User: The target is a DUF695 domain-containing protein from Nocardioides.

Target sequence: MTAKTPYAPVLRTQADVEAAWRHLINPLGWPEPRLWFMFIGRDGVPFPQLGQIEEMPAEIDAEGSENVATMMGQLVGDMGFDRVAFLLCRPGGGSPGASDRRNAAELYAACRAAPVPVEVIHLATDKDFWPMPMDMVSTEVA

Starting nanobody, numbered sequentially along the chain: QVQLVESGGGLVQVGGSLRLSCVVSGSTPSGFIFGWYRQAPGKRREMVADIIFESYPTYAGSVKGRFTISRDNAKKTSYLQMNNVKPEDTGVYYCRLLTWGQYWGQGTQVTVSS

Modelled complex:
Amino acid sequence: MTAKTPYAPVLRTQADVEAAWRHLINPLGWPEPRLWFMFIGRDGVPFPQLGQIEEMPAEIDAEGSENVATMMGQLVGDMGFDRVAFLLCRPGGGSPGASDRRNAAELYAACRAAPVPVEVIHLATDKDFWPMPMDMVSTEVA
Amino acid sequence: QVQLVESGGGLVQVGGSLRLSCVVSGSTPSGFIFGWYRQAPGKRREMVADIIFESYPTYAGSVKGRFTISRDNAKKTSYLQMNNVKPEDTGVYYCRLLTWGQYWGQGTQVTVSS
Repeated sequence: MTAKTPYAPVLRTQADVEAAWRHLINPLGWPEPRLWFMFIGRDGVPFPQLGQIEEMPAEIDAEGSENVATMMGQLVGDMGFDRVAFLLCRPGGGSPGASDRRNAAELYAACRAAPVPVEVIHLATDKDFWPMPMDMVSTEVA
Repeated sequence: QVQLVESGGGLVQVGGSLRLSCVVSGSTPSGFIFGWYRQAPGKRREMVADIIFESYPTYAGSVKGRFTISRDNAKKTSYLQMNNVKPEDTGVYYCRLLTWGQYWGQGTQVTVSS
């Protein structure tokens, strides 16, 4: 089951992170919302094991976001990662809607408060991947 | 739906060993963190050990080298092997599953006697 050529790109830009998600996460199609996370080392190389949370609520709240950010901060510190990248996944299609942007904003806010260095958050729908940079979503959280 | 059941607690002599188990029942998400926490009377609950993935444990400084956390994902079980126990290890040990929410077991008492 081990891949013959390990996937070990250097992730420097948002486009690199999006390409990594496209490579690692296929096929698309989500029975329910979920969150993937990927740790990135100081050398820009992602840790080879991904994490996943499958029991995501459709609408992220501050308490859940704080729980995730606390967990990410502990792991980044304890294992010596540089930062974390998130992929928010949900059923349906289309570009990021208001609910998608609000969910990303909650997660950004929690990571900022922890703090946890975080990459641009992406959305995976049933059809495609979309970046959700902080400036796109910052107006969704008061 | 998700339930955590700890077992293996009890009385143990100073310097002895004890193995705690935590079995998760119900629908369990992948990518979760198993953890063991403990609480002595009059003190705050503290982290003892966490494990993510199959191979990446972390430990509180007070237990490094004496305790070992492991997991068996096929059995949905986490283990805490406690060796060379000390009186300060006395307390209620809680299994925790961290996903979007937090799930806790009811705890199992460990008492270290001299």

Reply: All structures and binding outcomes here are computed predictions, not measurements.

User: What does the swap p.Trp100Tyr do in the binder's CDR3?

Reply: It is predicted to strengthen binding greatly and becomes the running best. The starting nanobody cannot be placed reliably, so there are no tryptophan contacts to compare. Tyr100 rests against target Met56, Pro57, Ile60 and Gly64 and hydrogen-bonds to Asp61's side chain and backbone, while its own backbone bonds to Asn67. A smaller ring bearing a hydroxyl seems to suit this partly polar patch.

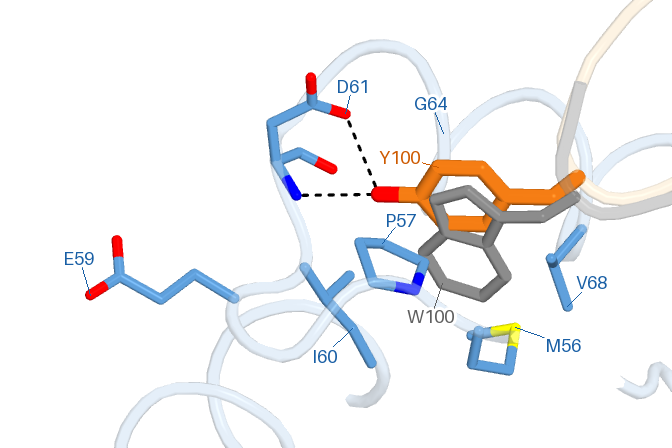
The swap p.Trp100Tyr, old side chain gray and new orange, with target residues including Met56, Pro57 and Asp61 in blue. Dashes in these pictures mark polar contacts in a single prediction; the description keeps to bonds found in a majority of the models.

User: How about p.Ser30Thr + p.Tyr56Gly, in CDR1 and CDR2?

Reply: The pair is predicted to be deleterious and is dropped. Binder position 30 trades a glancing contact with target Glu54 for a hydrogen bond to Gln52's backbone. Glycine gives up Tyr56's packing against target Phe47, Gln49 and Met79. The missing ring is a plausible cause, though neither swap is tested alone.

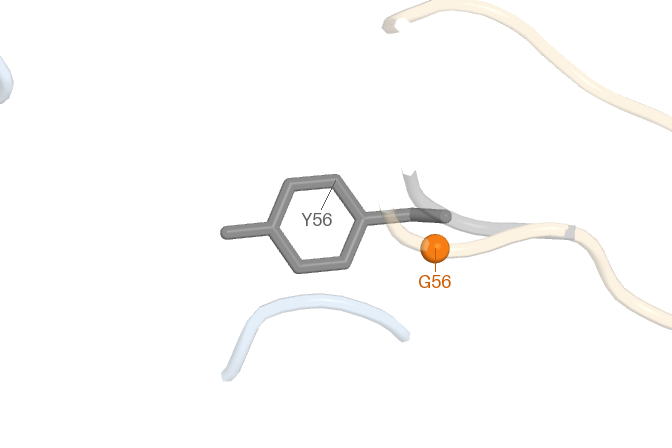
The swap p.Tyr56Gly, with the old binder overlaid on the new pose.

User: And p.Phe53Lys, in CDR2?

Reply: This is predicted to weaken binding, so Phe53 stays. Its ring lies against target Phe47, Gln49, Leu50 and Gly51, whereas lysine offers just a hydrogen bond to Leu50's backbone. A flexible, charged chain probably covers this largely nonpolar surface poorly.

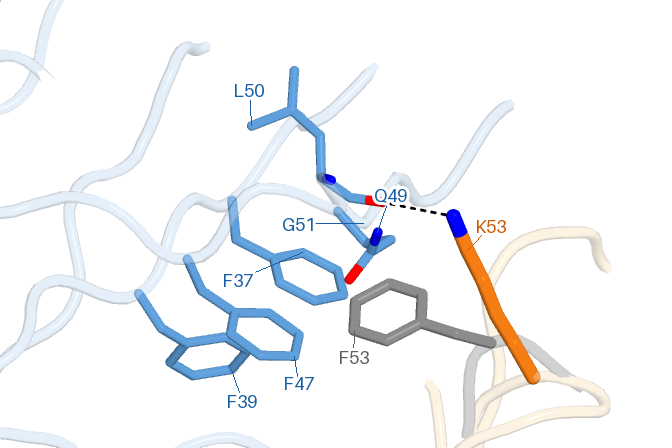
The swap p.Phe53Lys beside target Phe47, Gln49, Leu50 and Gly51.

User: What if p.Phe53Gly + p.Gly101Leu changes CDR2 and CDR3 together?

Reply: That step is predicted to be strongly deleterious and is discarded. Beforehand, binder Phe53 covers the patch around target Phe47, and binder Gly101 grazes target Asn67. Afterwards the nanobody has no dependable placement, so contacts cannot show whether removing the ring or adding leucine matters more.

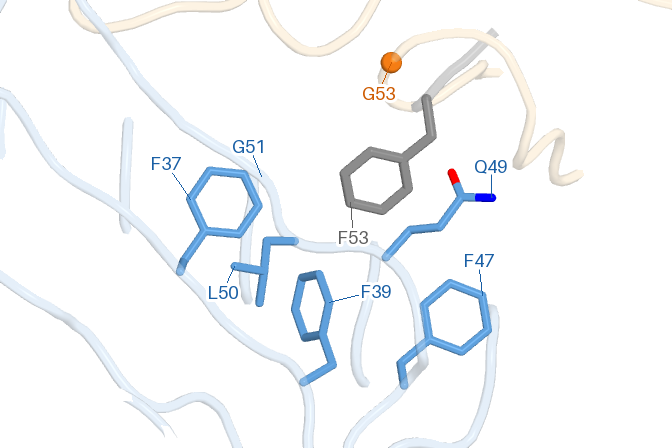
The swap p.Phe53Gly, with target Phe37, Phe39 and Phe47.

User: What comes of p.Leu98Asn in CDR3?

Reply: Binding is predicted to weaken, leaving the running best unchanged. Leu98 nestles against target Asn67, Thr70 and Met71. Asparagine keeps the Met71 contact and hydrogen-bonds to Asn67, as binder Thr99 and Gln102 now do, but binder Arg96 loses its bond to target Gln74. The new polar contacts apparently fail to replace leucine's fit against the helix.

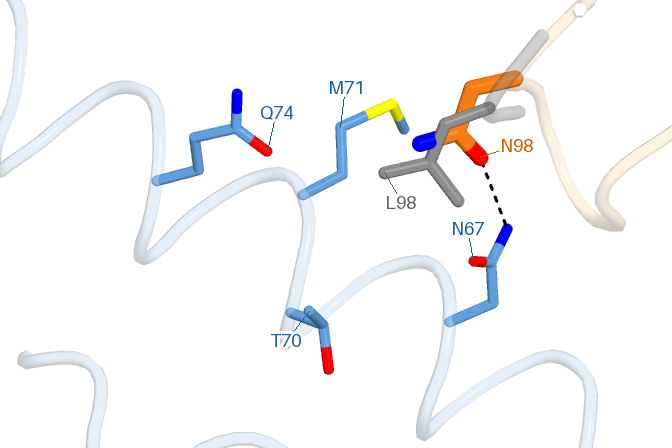
The swap p.Leu98Asn near target Asn67, Thr70, Met71 and Gln74.

User: How does p.Asp50Pro + p.Arg96Gly fare, in CDR2 and CDR3?

Reply: It is predicted to be deleterious, and neither swap is kept. Proline removes a negative charge near target Asp78, but only brushes Leu75. Binder Asp50 and Arg96 both give up hydrogen bonds to target Gln74, and binder Leu98 loses its packing against target Asn67 and Thr70. These losses may outweigh any relief from repulsion.

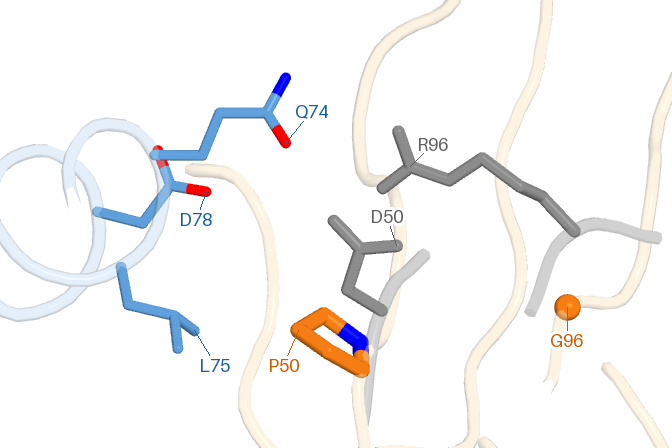
The swaps p.Asp50Pro + p.Arg96Gly, with target Gln74, Leu75 and Asp78.

User: What about p.Ile52Tyr in CDR2?

Reply: This swap is predicted to be beneficial and joins Tyr100 in the running best. Isoleucine reaches only target Leu75, while tyrosine spreads across Gln74, Leu75, Asp78 and Met79 and hydrogen-bonds to Asp78. Binder Phe53 also gains contact with target Leu75. Broader coverage of the helix is the likely benefit.

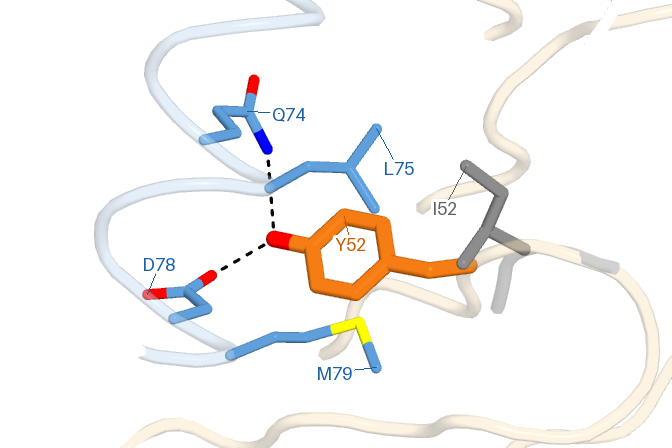
The swap p.Ile52Tyr beside target Gln74, Leu75, Asp78 and Met79.

User: And the same exchange in CDR1, p.Ile33Tyr?

Reply: Here it is predicted to weaken binding sharply and is set aside. Ile33 sits against target Met71 and Leu75, but tyrosine merely skims Met71 and Gln74. Hydrogen bonds from binder Gly31 to target Gln52 and from binder Asp50 to target Gln74 vanish. Although binder Phe32 gains packing, the added ring may be too bulky for this spot.

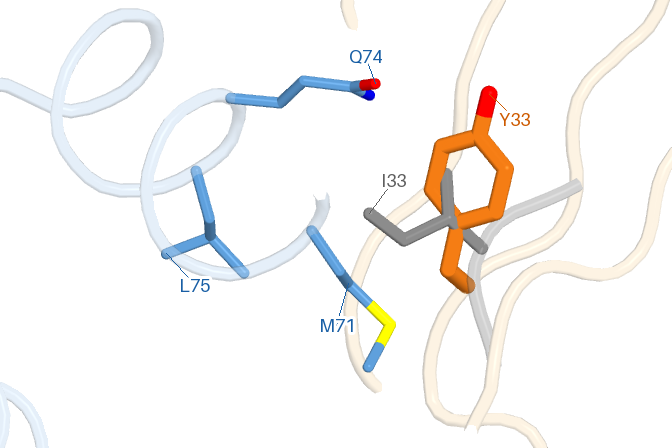
The swap p.Ile33Tyr near target Met71, Gln74 and Leu75.

User: What happens with p.Phe53Ser + p.Leu98Asn?

Reply: Together they are predicted to be strongly deleterious, so both are left out. Ser53 hydrogen-bonds to target Gln49 but abandons the ring's contacts with Phe39, Phe47, Leu75 and Met79. Asn98 likewise exchanges packing for a bond to target Asn67. Since p.Leu98Asn alone costs less, losing Phe53 probably adds harm, though that comparison uses an earlier running best.

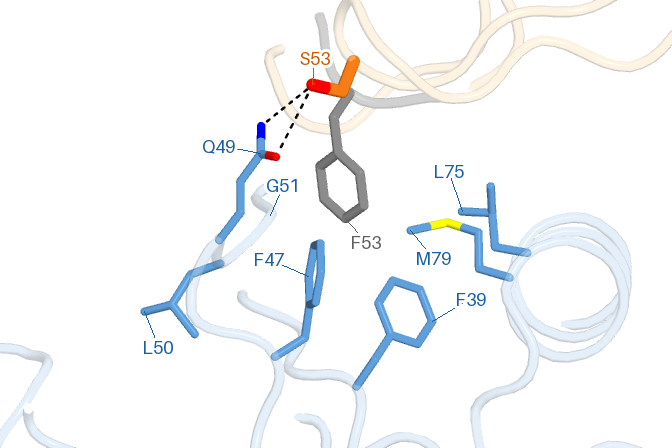
The swap p.Phe53Ser, with target Phe39, Phe47, Gln49 and Met79.

User: What does a charge do in CDR1, with p.Ile33Arg?

Reply: Arginine is predicted to weaken binding and is not adopted. It retains isoleucine's contacts with target Met71 and Leu75 and adds a salt bridge to Asp78. However, binder Tyr52 loses its hold on that aspartate and shifts toward target Phe37, while binder Asp50 loses its bond to target Gln74. The salt bridge may not repay the cost of partly burying a charge.

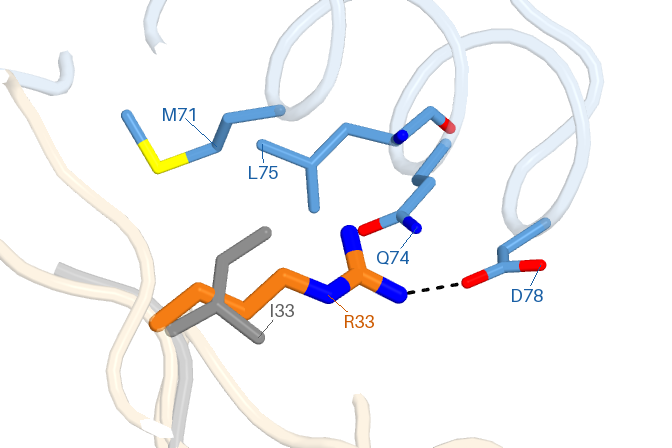
The swap p.Ile33Arg beside target Met71, Leu75 and Asp78.

User: How does p.Tyr52Gln compare?

Reply: It is predicted to weaken binding greatly, so Tyr52 remains. Glutamine still hydrogen-bonds to target Asp78 and touches Leu75, but lacks the packing against Gln74, Asp78 and Met79. This suggests that tyrosine's value lies mainly in its broad ring.

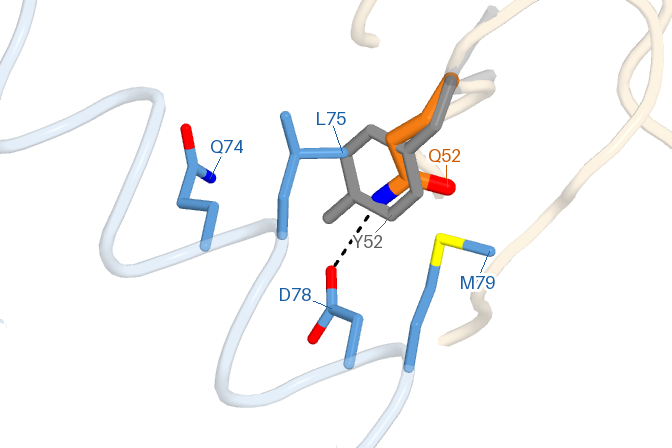
The swap p.Tyr52Gln near target Gln74, Leu75, Asp78 and Met79.

User: And p.Thr99Tyr in CDR3?

Reply: This step is predicted to be deleterious, and the running best stands. Threonine lightly touches target Ile53, Asn67, Val68 and Met71, whereas tyrosine settles against Ile53 alone. The contacts do not clearly explain the decline.

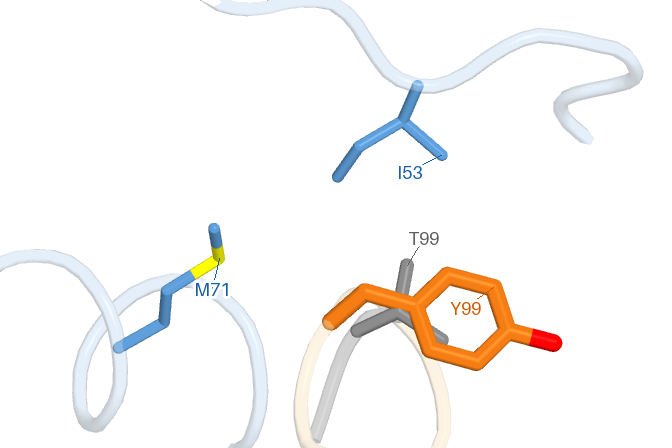
The swap p.Thr99Tyr, with target Ile53 and Met71.

User: What is the effect of p.Ser30Asp in CDR1?

Reply: It is predicted to be neutral, and serine is retained. Ser30 lies against target Glu54, while aspartate only grazes Gln52, so that serine contact appears to contribute little.

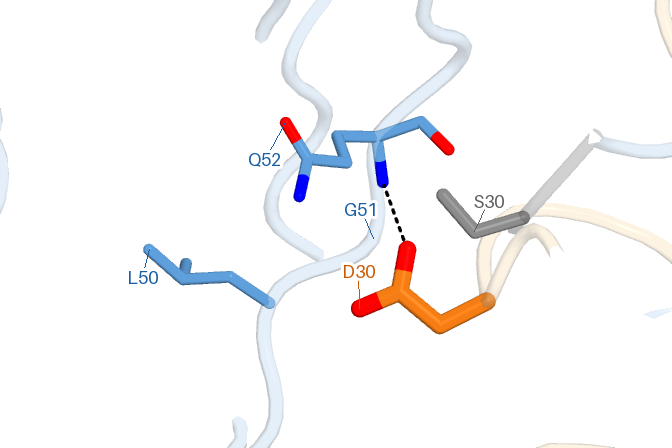
The swap p.Ser30Asp near target Leu50, Gly51 and Gln52, with the old binder overlaid on the new pose.

User: What about the CDR3 neighbours, p.Thr99Tyr + p.Tyr100Asn?

Reply: The combination is predicted to be severely deleterious and is rejected. Thr99's light contacts and Tyr100's network around target Asp61 give way to a complex too uncertain to interpret. Because p.Thr99Tyr alone does less harm, replacing Tyr100 probably accounts for the further drop.

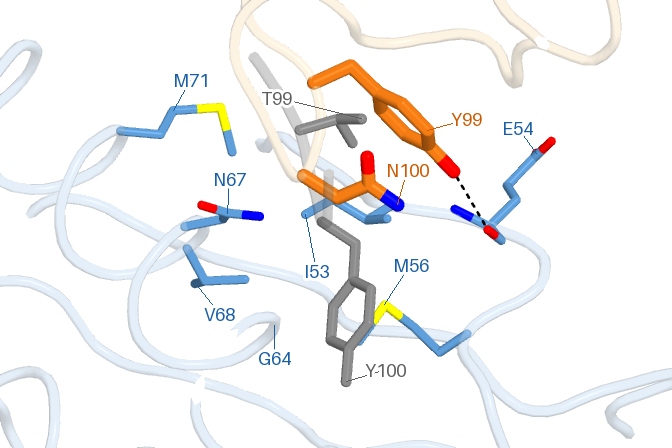
The swaps p.Thr99Tyr + p.Tyr100Asn, with target Ile53, Met56, Gly64 and Asn67.

User: How does p.Ile33Leu + p.Thr99Ser turn out?

Reply: The pair is predicted to strengthen binding, and both swaps enter the running best. Leu33 keeps target Met71 and exchanges Leu75 for Gln74, while Ser99 makes the same faint contacts as threonine. The binder's framework Tyr37 replaces its Asp50 in bonding to target Gln74, and binder Gly31 loses its backbone bond to target Gln52. Binder Tyr52 releases its bond to target Asp78 and gains packing against Phe37 and Gly51. The gain may come from this resettling, but neither swap can be credited separately.

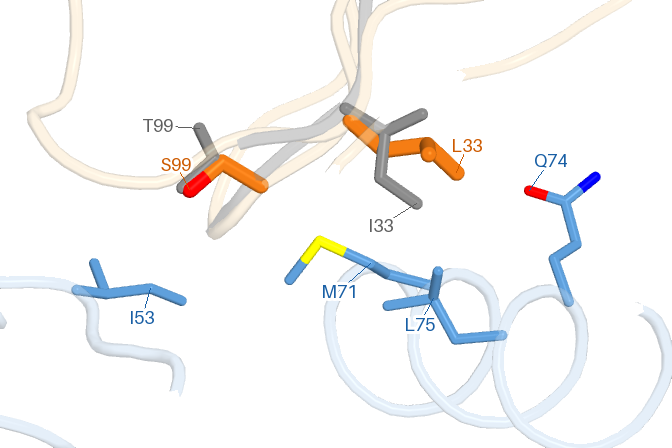
The swaps p.Ile33Leu + p.Thr99Ser near target Ile53, Met71, Gln74 and Leu75.

User: And p.Tyr52Arg + p.Leu98Asp?

Reply: Binding is predicted to weaken greatly, so neither carries forward. Arg52 keeps target Leu75 and forms a salt bridge with Asp78, but forfeits tyrosine's contacts with Phe37, Gly51, Gln52 and Met71. Asp98 barely reaches target Met71, losing leucine's packing along the helix. Charges seem poor substitutes for these packing residues, although their individual costs are unresolved.

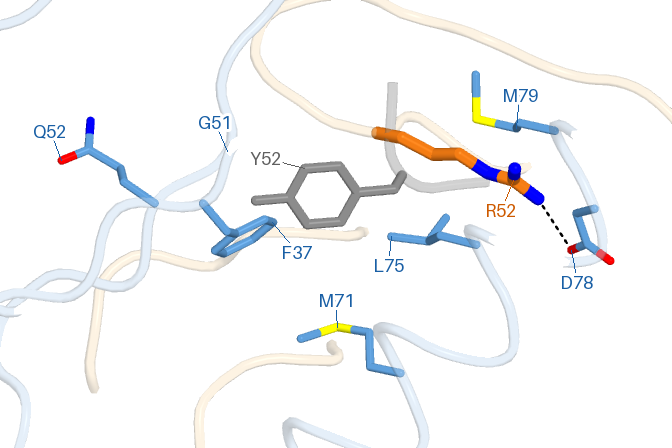
The swap p.Tyr52Arg beside target Phe37, Met71, Leu75 and Asp78.

User: Which design comes out best overall?

Reply: The one carrying p.Ile33Leu + p.Ile52Tyr + p.Thr99Ser + p.Trp100Tyr. It is predicted to bind far more strongly than the start, with a confidently modelled interface.

Its sequence: QVQLVESGGGLVQVGGSLRLSCVVSGSTPSGFLFGWYRQAPGKRREMVADIYFESYPTYAGSVKGRFTISRDNAKKTSYLQMNNVKPEDTGVYYCRLLSYGQYWGQGTQVTVSS

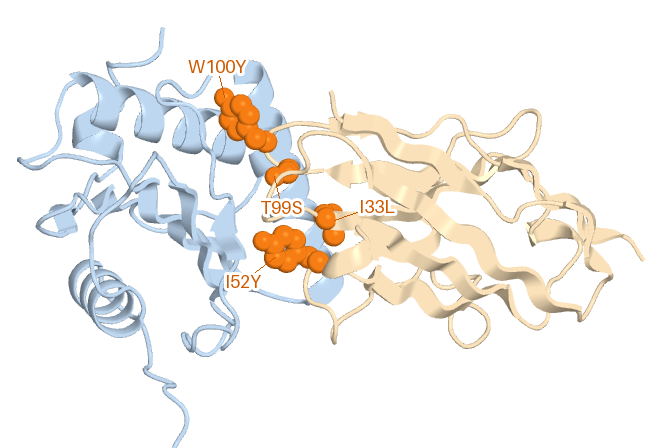
The whole final complex, target pale blue and binder pale orange, with side chains that differ from the start as orange spheres.

User: What does this target want from a binder?

Reply: The predictions favor aromatic and aliphatic packing, supported by hydrogen bonds. On the binder, that means tyrosine at 100 for the target loop around Asp61, tyrosine at 52 between target Phe37 and Leu75, and phenylalanine at 53, probably aided by Tyr56, over target Phe47 and Met79. Leucine at 98 and a medium aliphatic residue at 33 suit the helix around target Met71, while binder Tyr37 and Arg96 supply polar partners for target Gln74. Binder position 99 seems best kept small, and 30 tolerates aspartate.

The predictions disfavor bulky rings at 33 or 99, and polar or charged replacements for the packing residues at 33, 52, 53 and 98, even when they add a hydrogen bond or salt bridge.